User: The target is a thiol-disulfide isomerase/thioredoxin from Paenibacillus, and the binder is a nanobody.

Target sequence: MNRIDNQQQFQDEIAQDKYTIMKFDATWCPDCKNLDRFIGDIVSEHKDKSFFAVDSEQFDTLAEKYDVRGIPSLLVFRNGQKLDHLHSKFAKTPTQIREYLNKLAVSSAGK

Starting nanobody: EVQLVESGGGLVQPGGSLRLSCAASGFTVSDYHISWVRQAPGKGLEWIGRIDDDGNTYYNPSLKSLVTISRDNSKNTLYLQMNSLRAEDTATYYCARLLIWSGGASPSLLGVLKYWGQGTTVTVSS

Predicted structure:
Amino acid sequence: MNRIDNQQQFQDEIAQDKYTIMKFDATWCPDCKNLDRFIGDIVSEHKDKSFFAVDSEQFDTLAEKYDVRGIPSLLVFRNGQKLDHLHSKFAKTPTQIREYLNKLAVSSAGK
Amino acid sequence: EVQLVESGGGLVQPGGSLRLSCAASGFTVSDYHISWVRQAPGKGLEWIGRIDDDGNTYYNPSLKSLVTISRDNSKNTLYLQMNSLRAEDTATYYCARLLIWSGGASPSLLGVLKYWGQGTTVTVSS
């Protein structure tokens, strides 16, 4: 999963006319490390979407702007707007992530 | 505006007890993890404990028997109860809201502290 390197890149990626999933994480986050063990396979199942990781400590202004609290969190963007937010309490297992993204894939297909 | 205001500090005798308050405004205390931290004169910051958004509490092991954190959601306020106070407990006491935290339950501070109160000073002296 590609990482966001600067704020301009973040703005450019969320502006695309496709679903962009921003995974907010941090290097000290144990739950984030556990998510990283399985999310790669799930991401490969959703090639219609873009996925990026965002360091929440490095980009604390973005985390605050988009109401990121617990991490990891998945935030859904399209055309410059935050459309949805999978909170960390519901982002712990492969099943939770797959079910969430599958629902979003149906919405993406319906444009 | 996010605000935290500590109160309840003052002069207390060794062996005494004190309850500090942290009144919050601009956010709901039960939506965030909030920590108590202290700084003794000439010393660095020392983490006392944390209350999470589910109401679970976590303490610095060296202070666990001496302190209790509680929350009153109807008053949007946290409390730090301190017992058996000693001269070394003389410090400025702060409450701080975490901006970001791990989704896992950690017994220590894992997160970013961005919003702090002004502090309340506790002096333990005879």
């Amino acid at each position: 999963m590609n990482r966001i390197d600067n704020q301009q890149q973040f703005q450019d990626e969320i502006a695309q006319d496709k679903y962009t999933i921003m995974k907010f994480d941090a290097t000290w986050c144990p739950d984030c490390k556990n998510l990283d063990r399985f999310i790669g396979d799930i991401v490969s199942e959703h090639k219609d979407k873009s996925f990026f990781a965002v360091d929440s400590e490095q980009f604390d202004t973005l985390a605050e702007k988009y109401d990121v609290r617990g991490i990891p969190s998945l935030l859904v963007f399209r055309n410059g707007q935050k459309l949805d937010h999978l909170h960390s309490k519901f982002a712990k297992t492969p099943t939770q992530i797959r079910e969430y993204l599958n629902k979003l894939a149906v919405s993406s297909a319906g444009k | 505006e996010v605000q935290l205001v500590e109160s309840g500090g003052g002069l207390v005798q060794p062996g005494g007890s004190l309850r500090l308050s942290c009144a919050a405004s601009g956010f709901t205390v039960s939506d965030y993890h909030i920590s108590w931290v202290r700084q003794a004169p000439g010393k660095g910051l020392e983490w006392i404990g944390r209350i999470d958004d589910d109401g679970n509490t976590y303490y610095n092991p060296s202070l666990k028997s001496l302190v209790t954190i509680s929350r009153d959601n109807s008053k949007n306020t946290l409390y730090l109860q301190m017992n058996s106070l000693r001269a070394e407990d003389t410090a400025t006491y702060y409450c701080a809201r975490l901006l970001i935290w791990s989704g896992g339950a950690s017994p220590s501070l894992l997160g970013v502290l961005k919003y702090w109160g002004q502090g309340t000073t506790v002096t333990v002296s005879s």

Where does the nanobody sit?

Reply: It is modelled on the target loops around Trp28, Arg69 and Lys89, and on helical residues including the acidic Asp31, Asp60 and Glu64. CDR3 makes most of the contacts. Numbering runs sequentially along each chain, without an antibody scheme. Every structure here, and every gain, loss or neutral effect, is computed rather than measured.

User: Call the best design so far the parent sequence. Binder Trp101, in CDR3, lies against target Arg69 and Gly70 and forms backbone-to-backbone hydrogen bonds with Arg69 and Ile71. Should Trp101Gly go into the affinity-maturation round?

Reply: No; it is predicted to undermine binding. The variant has no reliable placement on the target. Glycine could still make the backbone bonds, but losing the indole probably removes packing and loosens the loop.

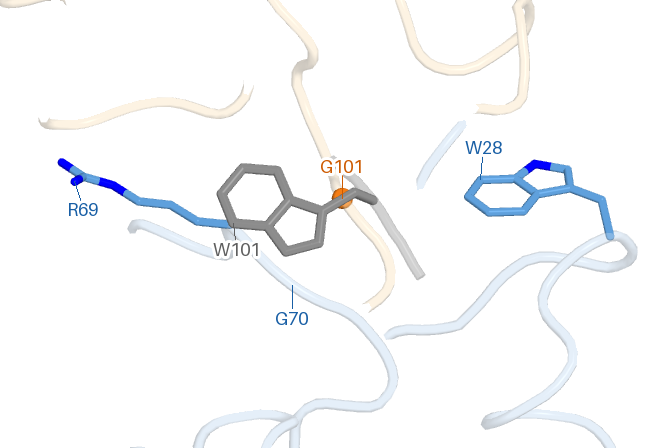
Trp101Gly is shown with the old side chain in gray, the new residue in orange, and target Trp28, Arg69 and Gly70 in blue. In every panel, a dashed line is a polar contact in that particular model; the text follows the consensus of the predictions, so the two can differ.

User: Binder Ile100, in CDR3, touches target Trp28, Ser56, Ala63 and Ile71. If Ile100Val were the only difference from the parent sequence, would predicted binding remain the same?

Reply: No, it is expected to increase, so Val100 is carried forward. Valine keeps target Trp28, Ser56 and Ile71 and trades Ala63 for Val68 and Arg69. Binder Ser102 now meets target Cys29, and binder Val112 meets Trp28, although binder Gly103 and Gly104 give up some backbone hydrogen bonds. The smaller side chain may seat more comfortably in this largely hydrophobic pocket.

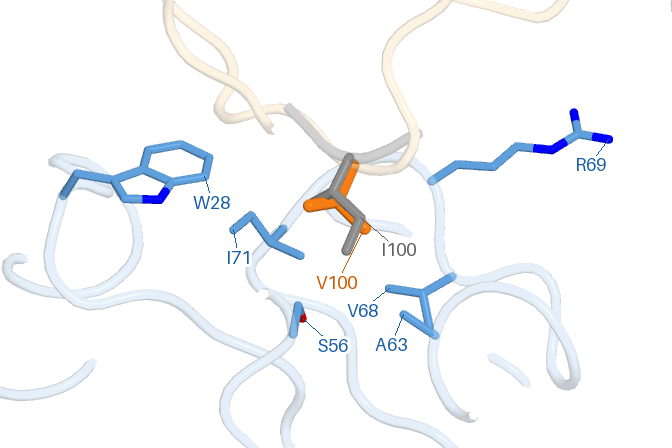
Ile100Val is shown among target Trp28, Ser56, Ala63, Val68, Arg69 and Ile71.

User: Binder Trp101 still contacts target Arg69, Gly70 and Ile71 in this new parent sequence. Tell me if Trp101Gly compromises binding here.

Reply: Yes, predicted binding is severely compromised, and Trp101 stays. No dependable complex emerges, which suggests that valine next door cannot make up for the missing ring.

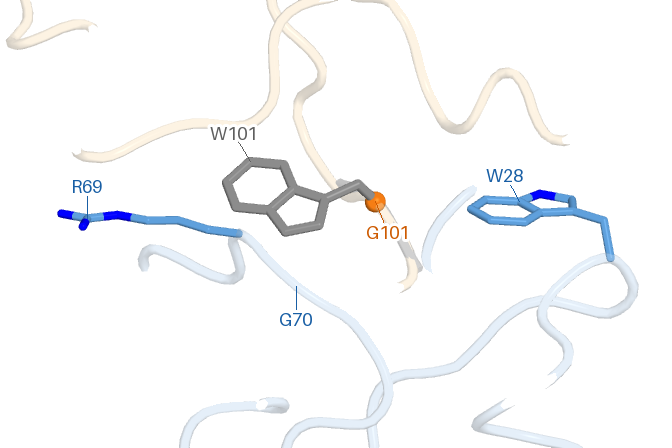
Trp101Gly is shown beside target Trp28, Arg69 and Gly70.

User: Binder Val100 nestles among target Trp28, Ser56, Val68, Arg69 and Ile71. Does Val100Ser leave the nanobody binding better or worse than the parent sequence?

Reply: Far worse, by prediction. The variant's position is too uncertain to assign contacts. Serine probably underfills the pocket and brings a hydroxyl into surroundings that prefer carbon.

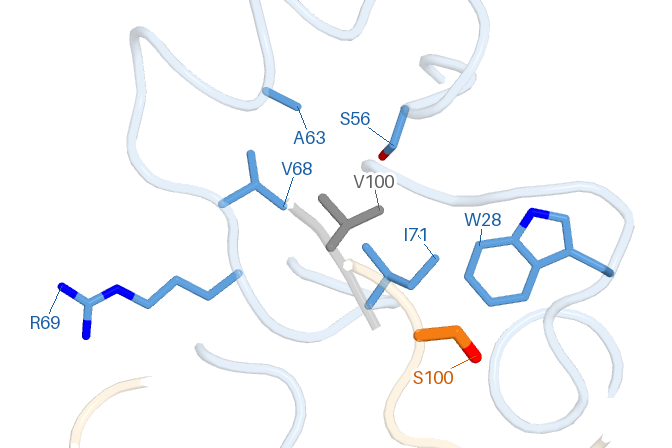
Val100Ser is overlaid on the parent sequence's pose, with target Trp28, Ser56, Val68 and Ile71.

User: Is Val100Leu, replacing the same valine in that pocket, expected to be affinity-enhancing or affinity-reducing?

Reply: It is expected to be strongly reducing, so valine remains. No convincing binding mode is found. Hydrophobicity alone seems insufficient: leucine is longer and branches farther from the backbone, which may crowd the pocket.

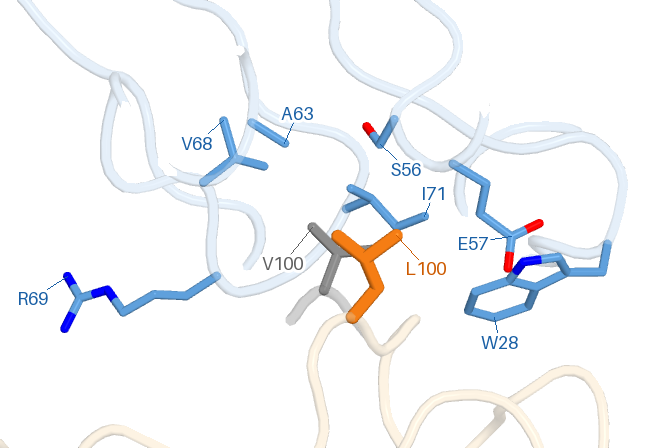
Val100Leu is shown with target Trp28, Ser56, Glu57, Val68 and Ile71.

User: Binder Asp53, in CDR2, forms a salt bridge with target Lys89. Should Asp53Asn go into the maturation round?

Reply: No; it seems to weaken modelled binding. Asn53 makes no lasting contact, and binder Asp54 loses its own bridge to target Lys89. Asparagine is similar in size but neutral, so charge is probably what holds this lysine.

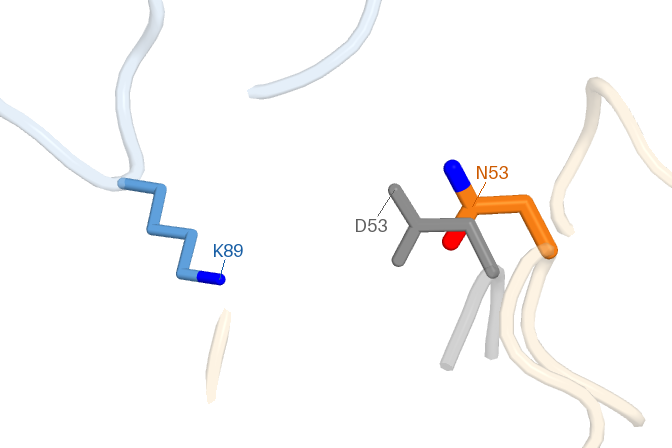
Asp53Asn is shown with target Lys89.

User: Binder Ser106, in CDR3, has no consistent contact with the target. With Ser106Asp as the only difference, would binding stay the same?

Reply: No, it is predicted to increase greatly, and Asp106 joins the parent sequence. The aspartate has no consistent contact either. Elsewhere, binder Arg97 gains a salt bridge to target Glu64, and binder Ser102 touches target Trp28 and hydrogen-bonds to the backbone of target Asp31. Binder Val112 leaves target Glu57, and binder Lys114 loses its bridge to Glu64. An indirect effect on loop shape is plausible, but the contacts do not establish the cause.

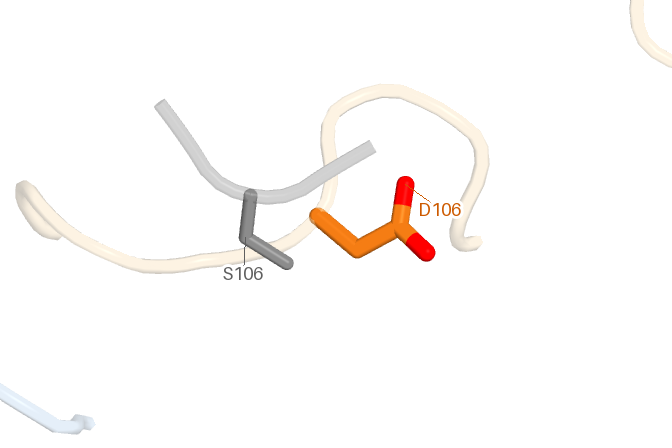
Ser106Asp is shown with no target residue near enough to draw.

User: Binder Val100 still touches target Trp28, Ser56, Val68, Arg69 and Ile71. Tell me if going back with Val100Ile compromises binding.

Reply: Yes, computed binding falls sharply, so Val100 is kept. Isoleucine retains target Trp28, Ser56 and Ile71 but loses Val68 and Arg69, and binder Lys114 no longer rests against target Asp60. The extra carbon probably keeps the loop from settling fully, in line with the earlier comparison.

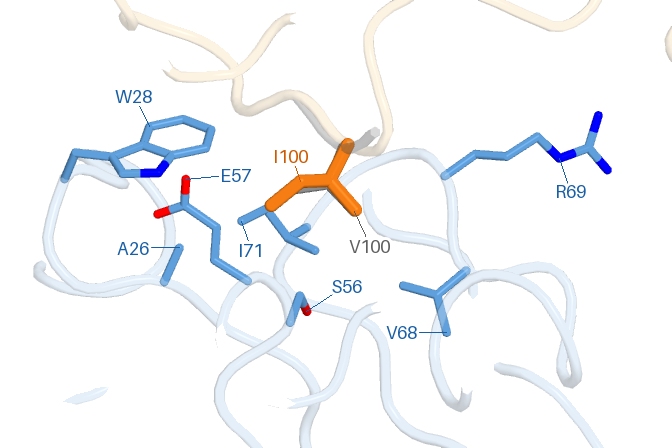
Val100Ile is shown with target Trp28, Ser56, Val68, Arg69 and Ile71.

User: With Asp106 present and valine making those same contacts, does Val100Leu leave binding better or worse?

Reply: The prediction is far worse, again without a trustworthy arrangement of the complex. Leucine's apparent misfit holds in both backgrounds, pointing to a limit set by the pocket's shape.

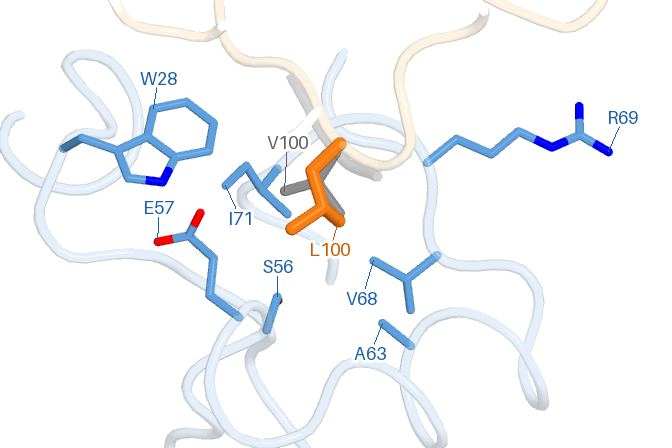
Val100Leu is shown among target Trp28, Ser56, Ala63, Val68 and Ile71.

User: Back at the salt bridge between binder Asp53 and target Lys89, is Asp53Glu expected to enhance or reduce affinity?

Reply: It is expected to do neither, and the parent sequence keeps Asp53. Glutamate preserves the bridge. Taken with the asparagine variant, this suggests that negative charge matters more here than length.

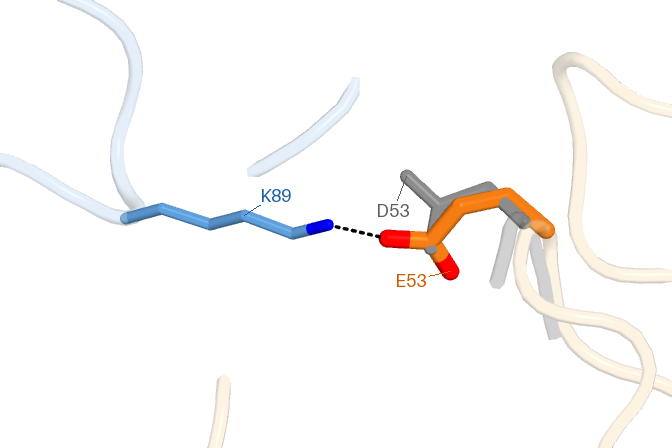
Asp53Glu is shown with target Lys89.

User: Binder Ser102, in CDR3, touches target Trp28 and Cys29 and hydrogen-bonds to the backbone of target Asp31. Should Ser102Val go into the maturation round?

Reply: No; it is predicted to undermine binding badly. The variant cannot be placed with any certainty. Valine lacks the hydrogen-bonding hydroxyl, and its branched side chain may be too bulky so near the target's backbone.

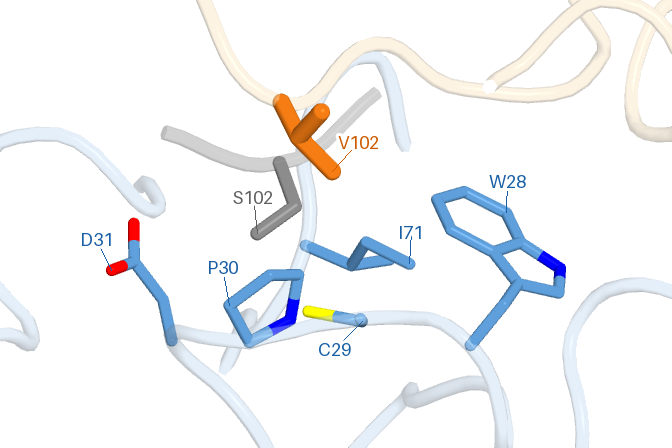
Ser102Val is shown beside target Trp28, Cys29, Pro30, Asp31 and Ile71.

User: Binder Gly103, in CDR3, hydrogen-bonds through its backbone to target Asp31. If Gly103Glu were the only mutation, would binding remain the same?

Reply: No, a large increase is predicted, and Glu103 is carried forward. It keeps the backbone bond, lies along target Ser88, Lys89 and Lys92, hydrogen-bonds to Ser88 and forms a salt bridge with Lys92. Binder Ser102 and the Gly104 backbone gain hydrogen bonds to target Asp31, while Ser102 loses contact with target Trp28. Reaching the lysine patch probably outweighs the cost of bringing a negative charge near target Asp31.

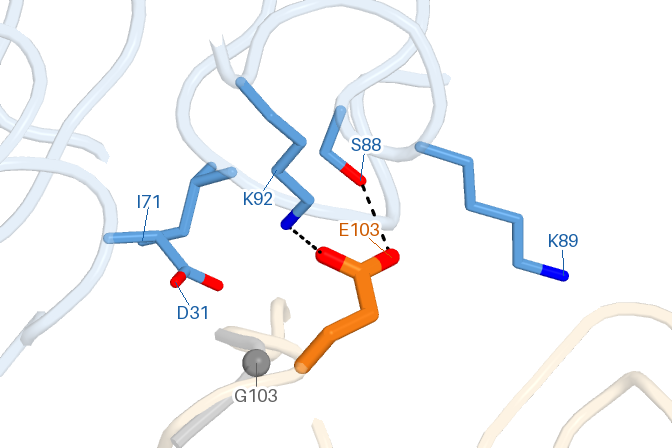
Gly103Glu is shown with target Asp31, Ile71, Ser88, Lys89 and Lys92.

User: Binder Leu99, in CDR3, rests against target Asp60 and Glu64. Tell me if Leu99Ile compromises binding.

Reply: Yes, heavily, according to the prediction, so Leu99 stays. Isoleucine touches the same residues, but binder Ser102 loses its hydrogen bonds to target Asp31, and binder Tyr32 parts from target Arg69. New contacts, from binder Ala105 to target Trp28 and binder Lys114 to target Glu57, apparently do not compensate. Branching next to the backbone may shift the rest of the loop.

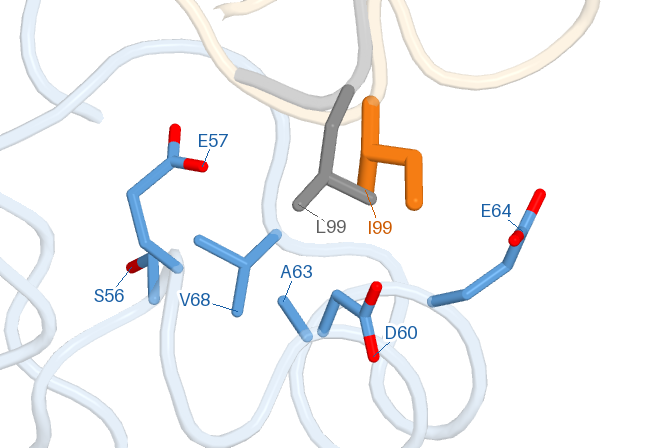
Leu99Ile is shown with target Glu57, Asp60, Ala63 and Glu64.

User: Binder Ser102 now touches target Cys29 and hydrogen-bonds to both the backbone and side chain of target Asp31. Does Ser102Arg leave binding better or worse than the parent sequence?

Reply: Much worse, as modelled, and Ser102 is retained. No credible docked structure results. Arginine could in principle pair with an aspartate, but this variant and the valine one both suggest a tight space suited to a small hydrogen-bonding group.

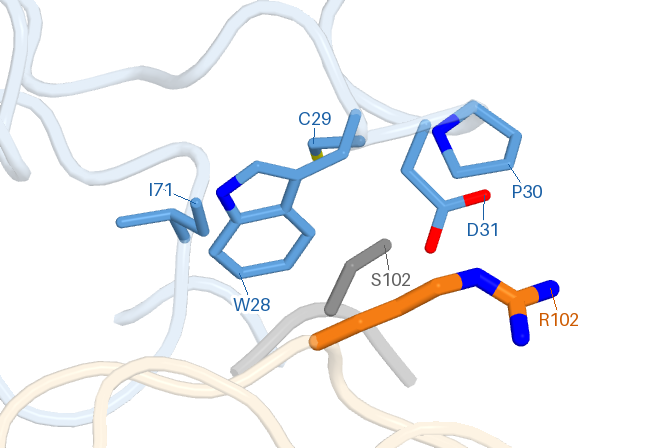
Ser102Arg is shown beside target Trp28, Cys29, Pro30, Asp31 and Ile71.

User: Binder Arg97, at the base of CDR3, forms a salt bridge with target Glu64. Is Arg97Leu expected to be affinity-enhancing or affinity-reducing?

Reply: It is expected to be strongly reducing, so Arg97 stays. Leucine finds no stable partner on the target, and binder Val100 loses target Trp28, Val68 and Arg69. Binder Lys114 picks up target Glu64, and binder Val112 meets target Ser56 and Glu57. The arginine may both match the acidic helix and help hold valine in its pocket.

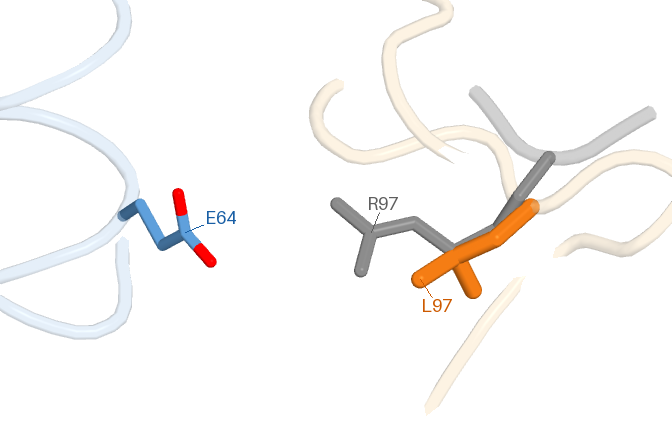
Arg97Leu is shown with target Glu64.

User: The binder's own Asp31, in CDR1, lies against target Arg69 and forms a salt bridge with it. Should Asp31Glu go into the maturation round?

Reply: That is optional; predicted binding seems unaffected, and the parent sequence is unchanged. Glutamate keeps both the packing and the bridge, perhaps because the flexible arginine accommodates either length.

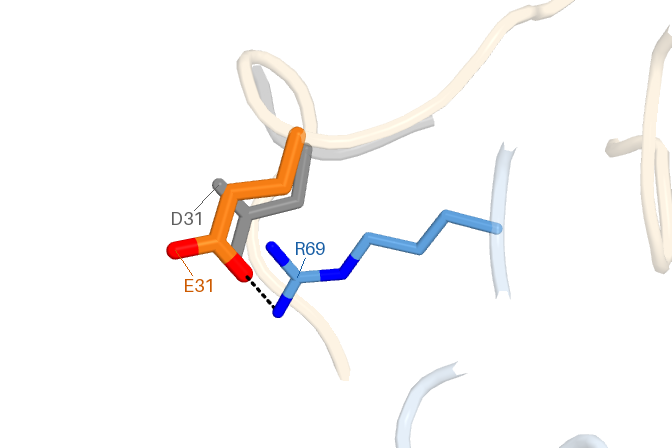
Binder Asp31Glu is shown with target Arg69.

User: Which design is best overall?

Reply: The Ile100Val/Gly103Glu/Ser106Asp variant, which is predicted to bind far better than the starting nanobody and has a confidently modelled interface.

Final sequence: EVQLVESGGGLVQPGGSLRLSCAASGFTVSDYHISWVRQAPGKGLEWIGRIDDDGNTYYNPSLKSLVTISRDNSKNTLYLQMNSLRAEDTATYYCARLLVWSEGADPSLLGVLKYWGQGTTVTVSS

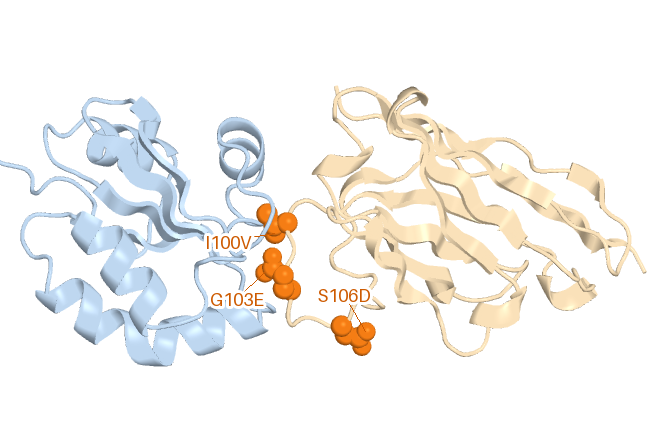
The whole complex is shown with the target in pale blue, the binder in pale orange and the Ile100Val/Gly103Glu/Ser106Asp side chains as orange spheres.

User: What does this target want from a binder?

Reply: The predictions favor a closely fitted CDR3. On the binder, that means leucine at 99, valine at 100 for the pocket lined by target Trp28 and Ile71, tryptophan at 101 along target Arg69 and Gly70, and a small hydrogen-bonding serine at 102.

Around that core they favor complementary charges: binder Arg97 for target Glu64, binder Glu103 for target Lys92, acids at binder 53 and 54 for target Lys89, and an acid at binder 31 for target Arg69. Aspartate and glutamate serve about equally at binder 31 and 53. Binder Asp106 is also favored, apparently indirectly.

They argue against removing the binder's ring at 101, neutralizing 53 or 97, and putting larger side chains at 102 or a larger or polar one at 100. Even swaps that look conservative, such as isoleucine at 99 or 100, carry a large predicted cost.